Researcher: How does a minibinder grip greasy side chains bordered by arginines and exposed backbone? That is the problem posed by this site on a cupin domain-containing protein from Aeromonas caviae.

The target: MSCLHPSYPQGHFTALHCHPHAQYCYLHDGGGIITGRGEGELLMAGKICFIPAGWEHEFRVLRRSRLSLLYVPTSARTAFGPLQASTLLAGLFARLPELAEGEVKGAYLTVLGQELERADPLAARIPLTGELDPRLLRVLDRVC

The starting binder: SKYEGMTKAELKEYFGRTIPNATEQFNNVMNALIKNNPGGSSALQKMLKFATKLLPEEVKESKELLKRLLAQ

The predicted pose of the binder on its target:
Amino acid sequence: MSCLHPSYPQGHFTALHCHPHAQYCYLHDGGGIITGRGEGELLMAGKICFIPAGWEHEFRVLRRSRLSLLYVPTSARTAFGPLQASTLLAGLFARLPELAEGEVKGAYLTVLGQELERADPLAARIPLTGELDPRLLRVLDRVC
Amino acid sequence: SKYEGMTKAELKEYFGRTIPNATEQFNNVMNALIKNNPGGSSALQKMLKFATKLLPEEVKESKELLKRLLAQ
Repeated sequence: MSCLHPSYPQGHFTALHCHPHAQYCYLHDGGGIITGRGEGELLMAGKICFIPAGWEHEFRVLRRSRLSLLYVPTSARTAFGPLQASTLLAGLFARLPELAEGEVKGAYLTVLGQELERADPLAARIPLTGELDPRLLRVLDRVC
Repeated sequence: SKYEGMTKAELKEYFGRTIPNATEQFNNVMNALIKNNPGGSSALQKMLKFATKLLPEEVKESKELLKRLLAQ
């Protein structure tokens, strides 16, 4: 398991791609939209989204955002979508970017991996196909 | 990547994407927010407020139902 903690400016766009490892996305601050295969997830602060291995997606940043991206070699999950963020998960993610590389960060990632595999999926995903209307993007920016 | 050489438009076409109109996009976002926040969250109220301002014709049919749900 590895992690990145990117910061993206408003309007950042990561074009359609996939990767061989499954991915958990956690939004610390800001807002964005992950889309792929006719589905979408509005990612708001405190939310978690799972992206399966090999699942093609793009990412659009609606306002300046800070994320944690966890890449896992294996997962029992097969479906794209949002997960319930327990108080424990939120606390672990809040600390993770502050940790230096080493044994303590490795322990946090181990616990995060187990808790993420236990997290319940949320019931609804947004059926978003194609480019979003610019006016709707403005609305979402004001809500996030 | 196996998608090297394809444009962004070609990749969207490849995965069978369609471009829904703004009304459908708004309704899909609102339905997801309602399902995930059944008690009239501030996010739903802000969506109604700003969408009424920025997308008035596109949200016209959904606006009255959403106002009733949020007035609880």

Modeller: The binder's first helix follows a target loop around Ile126, while its second covers the target helix running from Arg135 to Val143. All structures and binding changes here are computed, with none confirmed by measurement.

Researcher: Would ordering the binder with Lys12 to Tyr, Gln25 to Tyr and Ala51 to Glu give me a better one?

Modeller: No, a far worse one is predicted, with no reliable placement on the target. Binder Gln25 had hydrogen-bonded to the backbone of target Glu131 and Asp133, and Ala51 lay against target Val139; Lys12 had no steady contact. Losing the amide or burying a charge could each be costly.

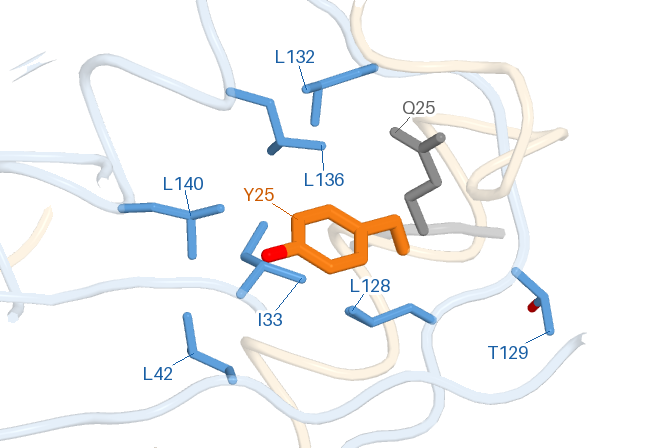
Gln25 to Tyr near target Leu128, Leu132 and Leu136, with the old side chain gray, the new one orange and target residues blue. Only one of the repeated predictions is pictured each time, with dashes for its possible hydrogen bonds; the text follows the consensus of the predictions, so the two can differ.

Researcher: Which direction does binding move with Leu55 to Met?

Modeller: Upward, by prediction. Leucine touched target Arg135 and Leu136; methionine keeps both and reaches Val139, plausibly because it is longer and more flexible. This becomes the working design.

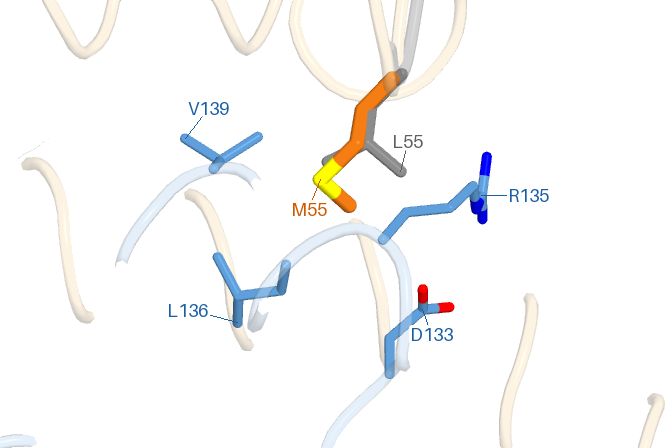
Leu55 to Met beside target Arg135, Leu136 and Val139.

Researcher: After Phe50 to Arg, does the binder hold on more or less avidly?

Modeller: Apparently neither; predicted binding looks unchanged. Arginine keeps phenylalanine's contacts with target Val139 and Arg142, adding a salt bridge to Asp141 and a hydrogen bond to Arg138's backbone. Repulsion from those target arginines may cancel the gain. Phe50 stays.

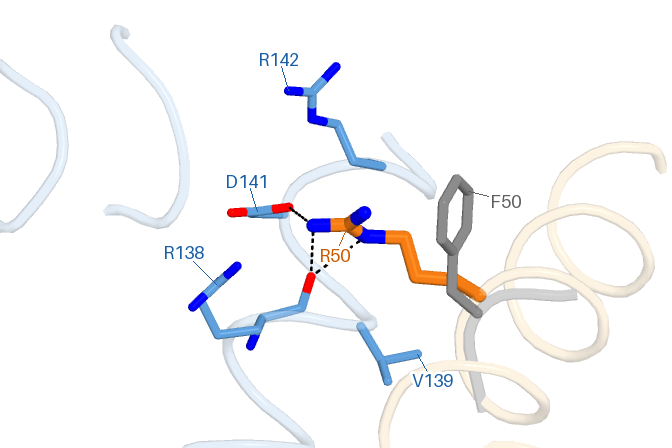
Phe50 to Arg among target Arg138, Val139, Asp141 and Arg142.

Researcher: What is the expected outcome of Tyr3 to Met, Ala51 to Tyr and Leu54 to Arg?

Modeller: Greatly diminished binding is expected, with no dependable docking. Binder Tyr3 had no steady contact, but Ala51 and Leu54 both met target Val139, and Leu54 also touched Arg138. Crowding and charge repulsion are both plausible.

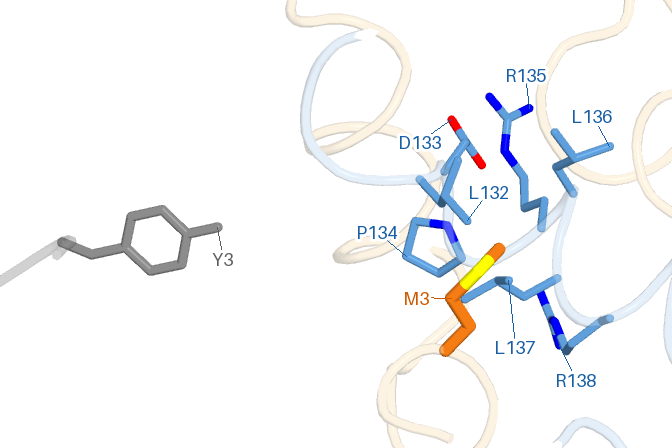
Tyr3 to Met, laid onto the earlier pose, with target Leu132 through Arg138.

Researcher: Does Ala22 to Arg damage the interface?

Modeller: Yes, predicted binding suffers. Alanine rested against target Asp133, but arginine, instead of pairing with that acid, ends up near target Arg135. Like charges may explain why the binder shifts and its Met55 loses target Val139.

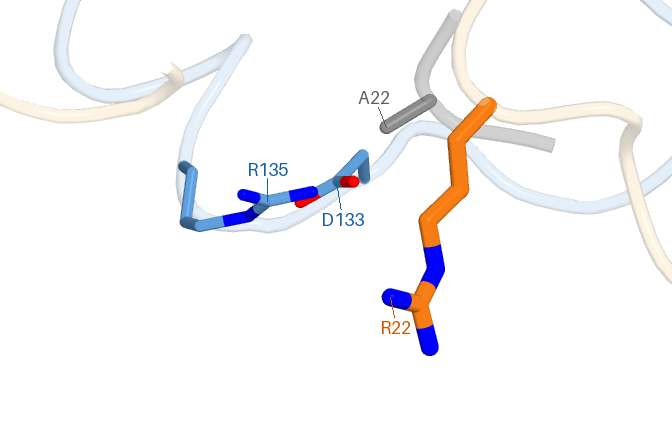
Ala22 to Arg near target Asp133 and Arg135.

Researcher: I only have budget for improvements. Does Ala51 to Leu qualify?

Modeller: It doesn't; predicted binding falls sharply, and no convincing complex emerges. Alanine's methyl sat against target Val139. Leucine is also hydrophobic, so size is the likely problem.

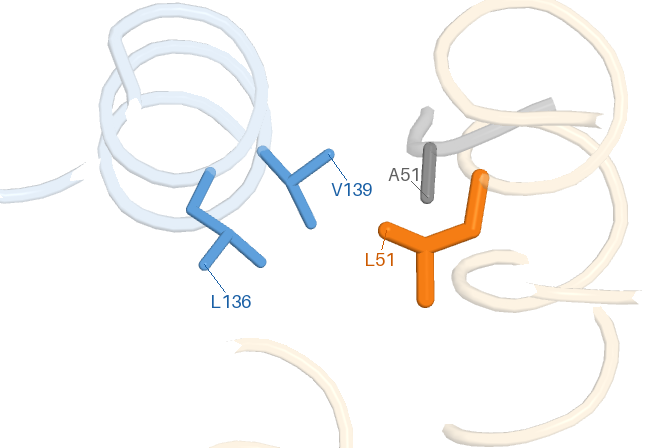
Ala51 to Leu beside target Leu136 and Val139.

Researcher: Would ordering Phe50 to Arg, Lys53 to Asp and Pro56 to Lys get me a better binder?

Modeller: Yes, a better one is predicted, and it becomes the working design. The binder shifts: Arg50 touches target Val143 and hydrogen-bonds to the backbone of Arg142, where phenylalanine only packed. Binder Thr18 gains hydrogen bonds to target Arg135. Positions 53 and 56 make no steady contact before or after, yet Arg50 alone was neutral, so they presumably help indirectly.

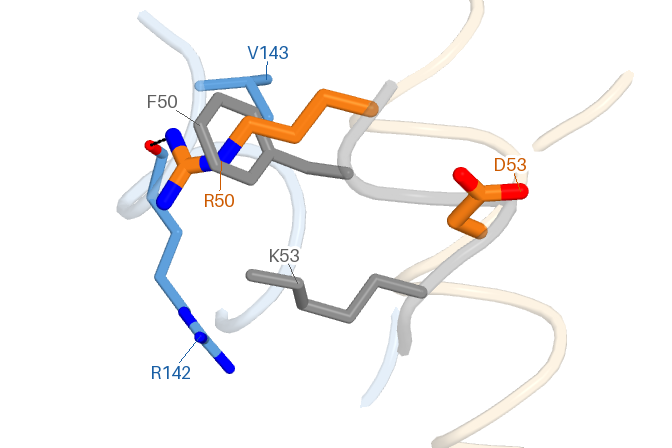
Phe50 to Arg and Lys53 to Asp near target Arg142 and Val143, with the old binder laid onto the new pose.

Researcher: Which way does binding go with Ile19 to Lys, Leu33 to Trp and Glu58 to Asp?

Modeller: Steeply downward in the prediction, with the binder's position uncertain. Its Ile19 grazed target Arg135, Leu33 met target Leu42, and Glu58 formed a salt bridge with target Arg138. Added positive charge, a bulky ring or a shorter acid could each be responsible.

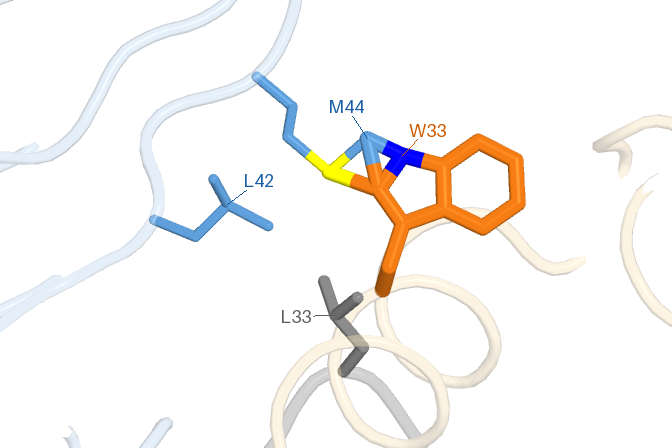
Leu33 to Trp near target Leu42 and Met44.

Researcher: After Ala51 to Val, is binding more or less avid?

Modeller: Much less avid, the prediction suggests. In this pose alanine touches target Val143. Valine adds Val139, but binder Arg50 loses its hydrogen bond to target Arg142. Even modest bulk seems to wedge the helices apart, so more contact need not mean a better fit.

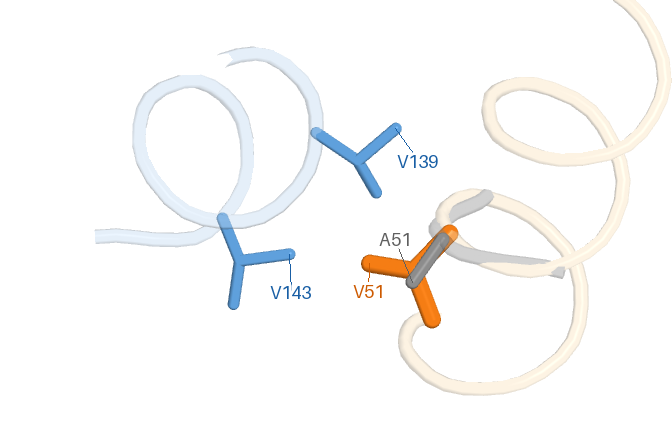
Ala51 to Val beside target Val139 and Val143.

Researcher: What should I expect from Leu44 to Phe?

Modeller: Probably improved binding, as modelled, so it joins the working design. Neither side chain touches the target steadily, though binder Asn36 gains a hydrogen bond to target Ala123's backbone. Better packing within the binder is possible, but the contacts don't establish a cause.

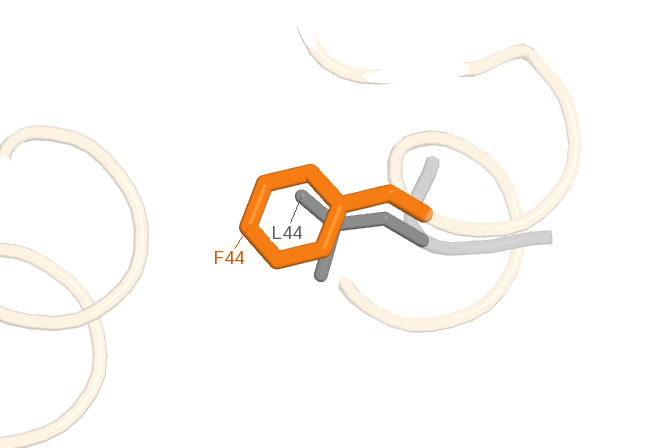
Leu44 to Phe, with no target residue close enough to draw.

Researcher: Do Lys12 to Ile, Arg50 to Lys and Leu54 to Ala damage the interface?

Modeller: No, they are predicted to benefit binding, and all enter the working design. Lys50 keeps arginine's hold on target Arg142's backbone and Val143, without the close approach of like charges. Ala54 retains target Val139 but releases Arg142, and position 12 still has no steady contact. Binder Gln25 adds a hydrogen bond to target Thr129's backbone. Reduced repulsion may help, though no edit can be credited alone.

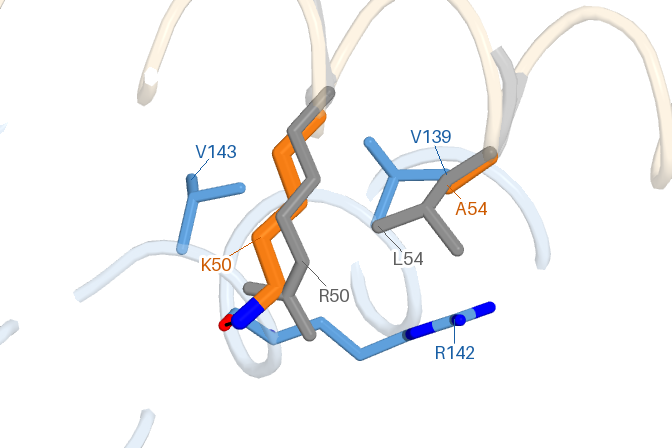
Arg50 to Lys and Leu54 to Ala near target Val139, Arg142 and Val143.

Researcher: Does a design with Asn28 to Asp, Asn36 to Asp and Met55 to Leu earn a place in my budget?

Modeller: It doesn't; predicted binding drops steeply. Binder Asn28 hydrogen-bonded to the backbone of target Pro127, and Asn36 to that of Ala123 and Ala124. Those bonds vanish, probably because aspartate's side chain cannot donate them, and Asp36 lies near the like-charged target Glu41. Leu55 also loses target Arg135, so the blame may be shared.

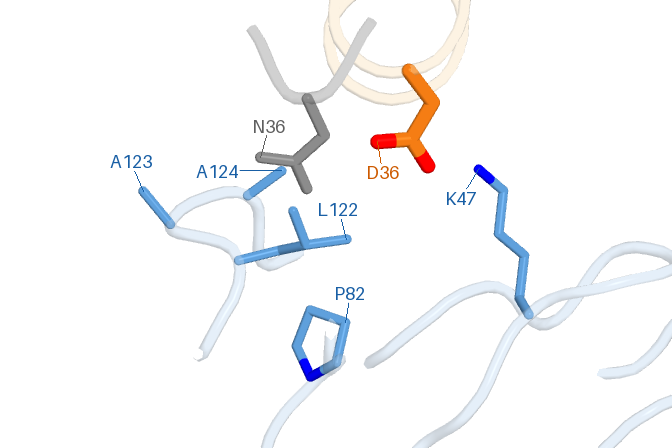
Asn36 to Asp near target Lys47, Leu122, Ala123 and Ala124.

Researcher: Would ordering Phe26 to Ile, Ala54 to Val and Glu58 to Ser improve on what I have?

Modeller: No, the prediction is a far worse binder. Ile26 keeps phenylalanine's contacts with target Leu136 and Val139, and Val54 touches more of the target helix than alanine did. But Ser58 cannot form the salt bridge to target Arg138, and binder Gln25 and Val29 lose packing against the target loop. Lost charge pairing and altered fit may both contribute.

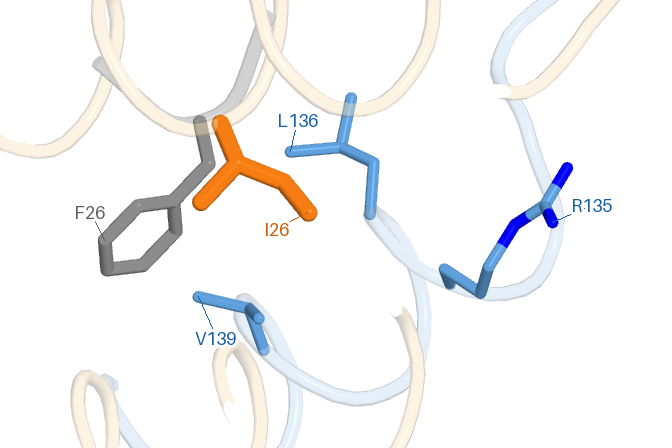
Phe26 to Ile beside target Arg135, Leu136 and Val139.

Researcher: Which direction does binding take with Phe26 to Arg, Lys50 to Arg and Ala51 to Val?

Modeller: Far downward, by prediction. Arg26 gives up the ring's contacts with target Leu136 and Val139, and position 50 loses its hydrogen bond to target Arg142. Val51 presses on more of the target helix; since it hurt alone, it is a likely contributor.

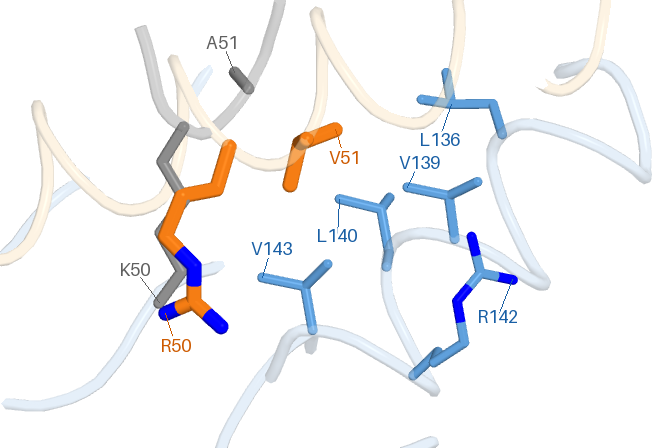
Ala51 to Val and Lys50 to Arg near target Val139, Leu140, Arg142 and Val143.

Researcher: After Leu33 to Ala, does the binder grip more or less avidly?

Modeller: Far less avidly, it seems from the prediction. Alanine falls short of target Leu42, and binder Asn36 loses its hydrogen bonds to target Ala123 and Ala124. Leucine probably steadies this end of the helix against the loop.

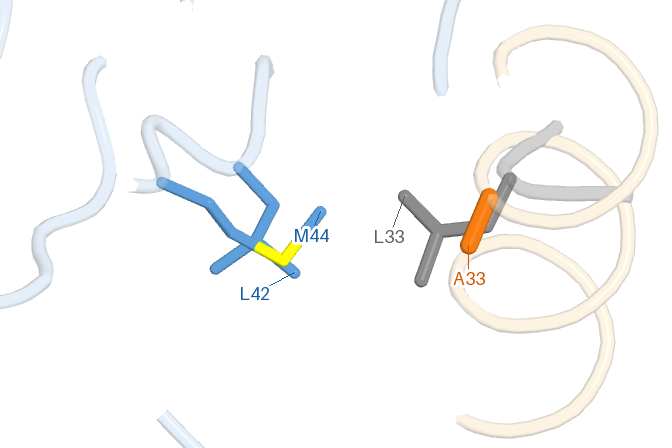
Leu33 to Ala near target Leu42 and Met44.

Researcher: What is the expected outcome of Phe15 to Leu, Ala32 to Arg and Glu58 to Lys?

Modeller: Probably much diminished binding, with no trustworthy arrangement predicted. Binder Phe15 only brushed target Arg135, while Ala32 sat against target Ile126, where arginine may not fit. Lys58 would turn attraction to target Arg138 into repulsion. These effects cannot be separated.

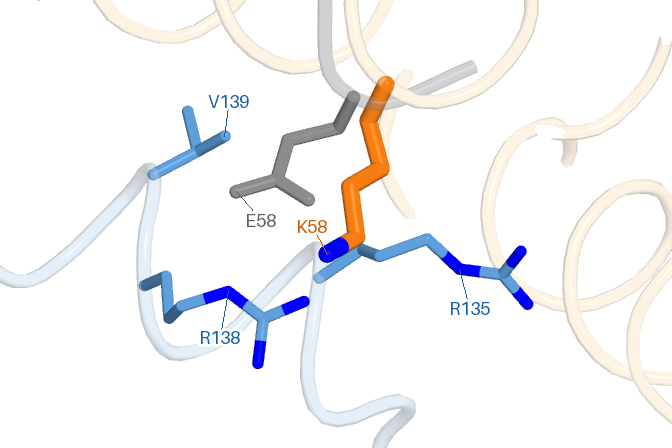
Glu58 to Lys, laid onto the earlier pose, near target Arg135, Arg138 and Val139.

Researcher: Which design is best overall?

Modeller: The one carrying Lys12 to Ile, Leu44 to Phe, Phe50 to Lys, Lys53 to Asp, Leu54 to Ala, Leu55 to Met and Pro56 to Lys. It is predicted to bind far better than the starting binder, with a confidently modelled interface.

Its sequence: SKYEGMTKAELIEYFGRTIPNATEQFNNVMNALIKNNPGGSSAFQKMLKKATDAMKEEVKESKELLKRLLAQ

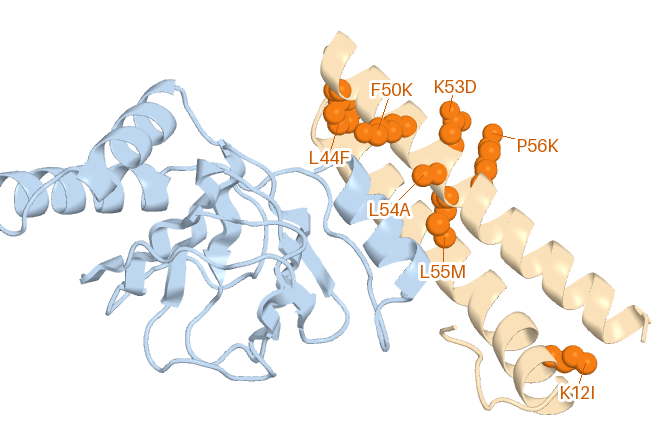
The final complex, with the target pale blue, the binder pale orange and side chains that differ from the start as orange spheres.

Researcher: So what does this target want from a binder?

Modeller: Along the target loop, the predictions favor amides at binder positions 25, 28 and 36 to bond with exposed backbone, supported by Val29 and Ala32 against target Ile126 and Leu33 against target Leu42. On the target helix, they favor hydrophobic Phe26 and Met55 around Val139, small Ala51 and Ala54, Lys50 reaching Arg142's backbone and Glu58 pairing with Arg138. Away from the target, Phe44 helps.

Avoid enlarging binder Ala51, shrinking Leu33 or putting arginine at position 22, near target Arg135; each lowers predicted binding by itself. Replacing the amides or Glu58 also looks costly, though that evidence comes only from combined edits.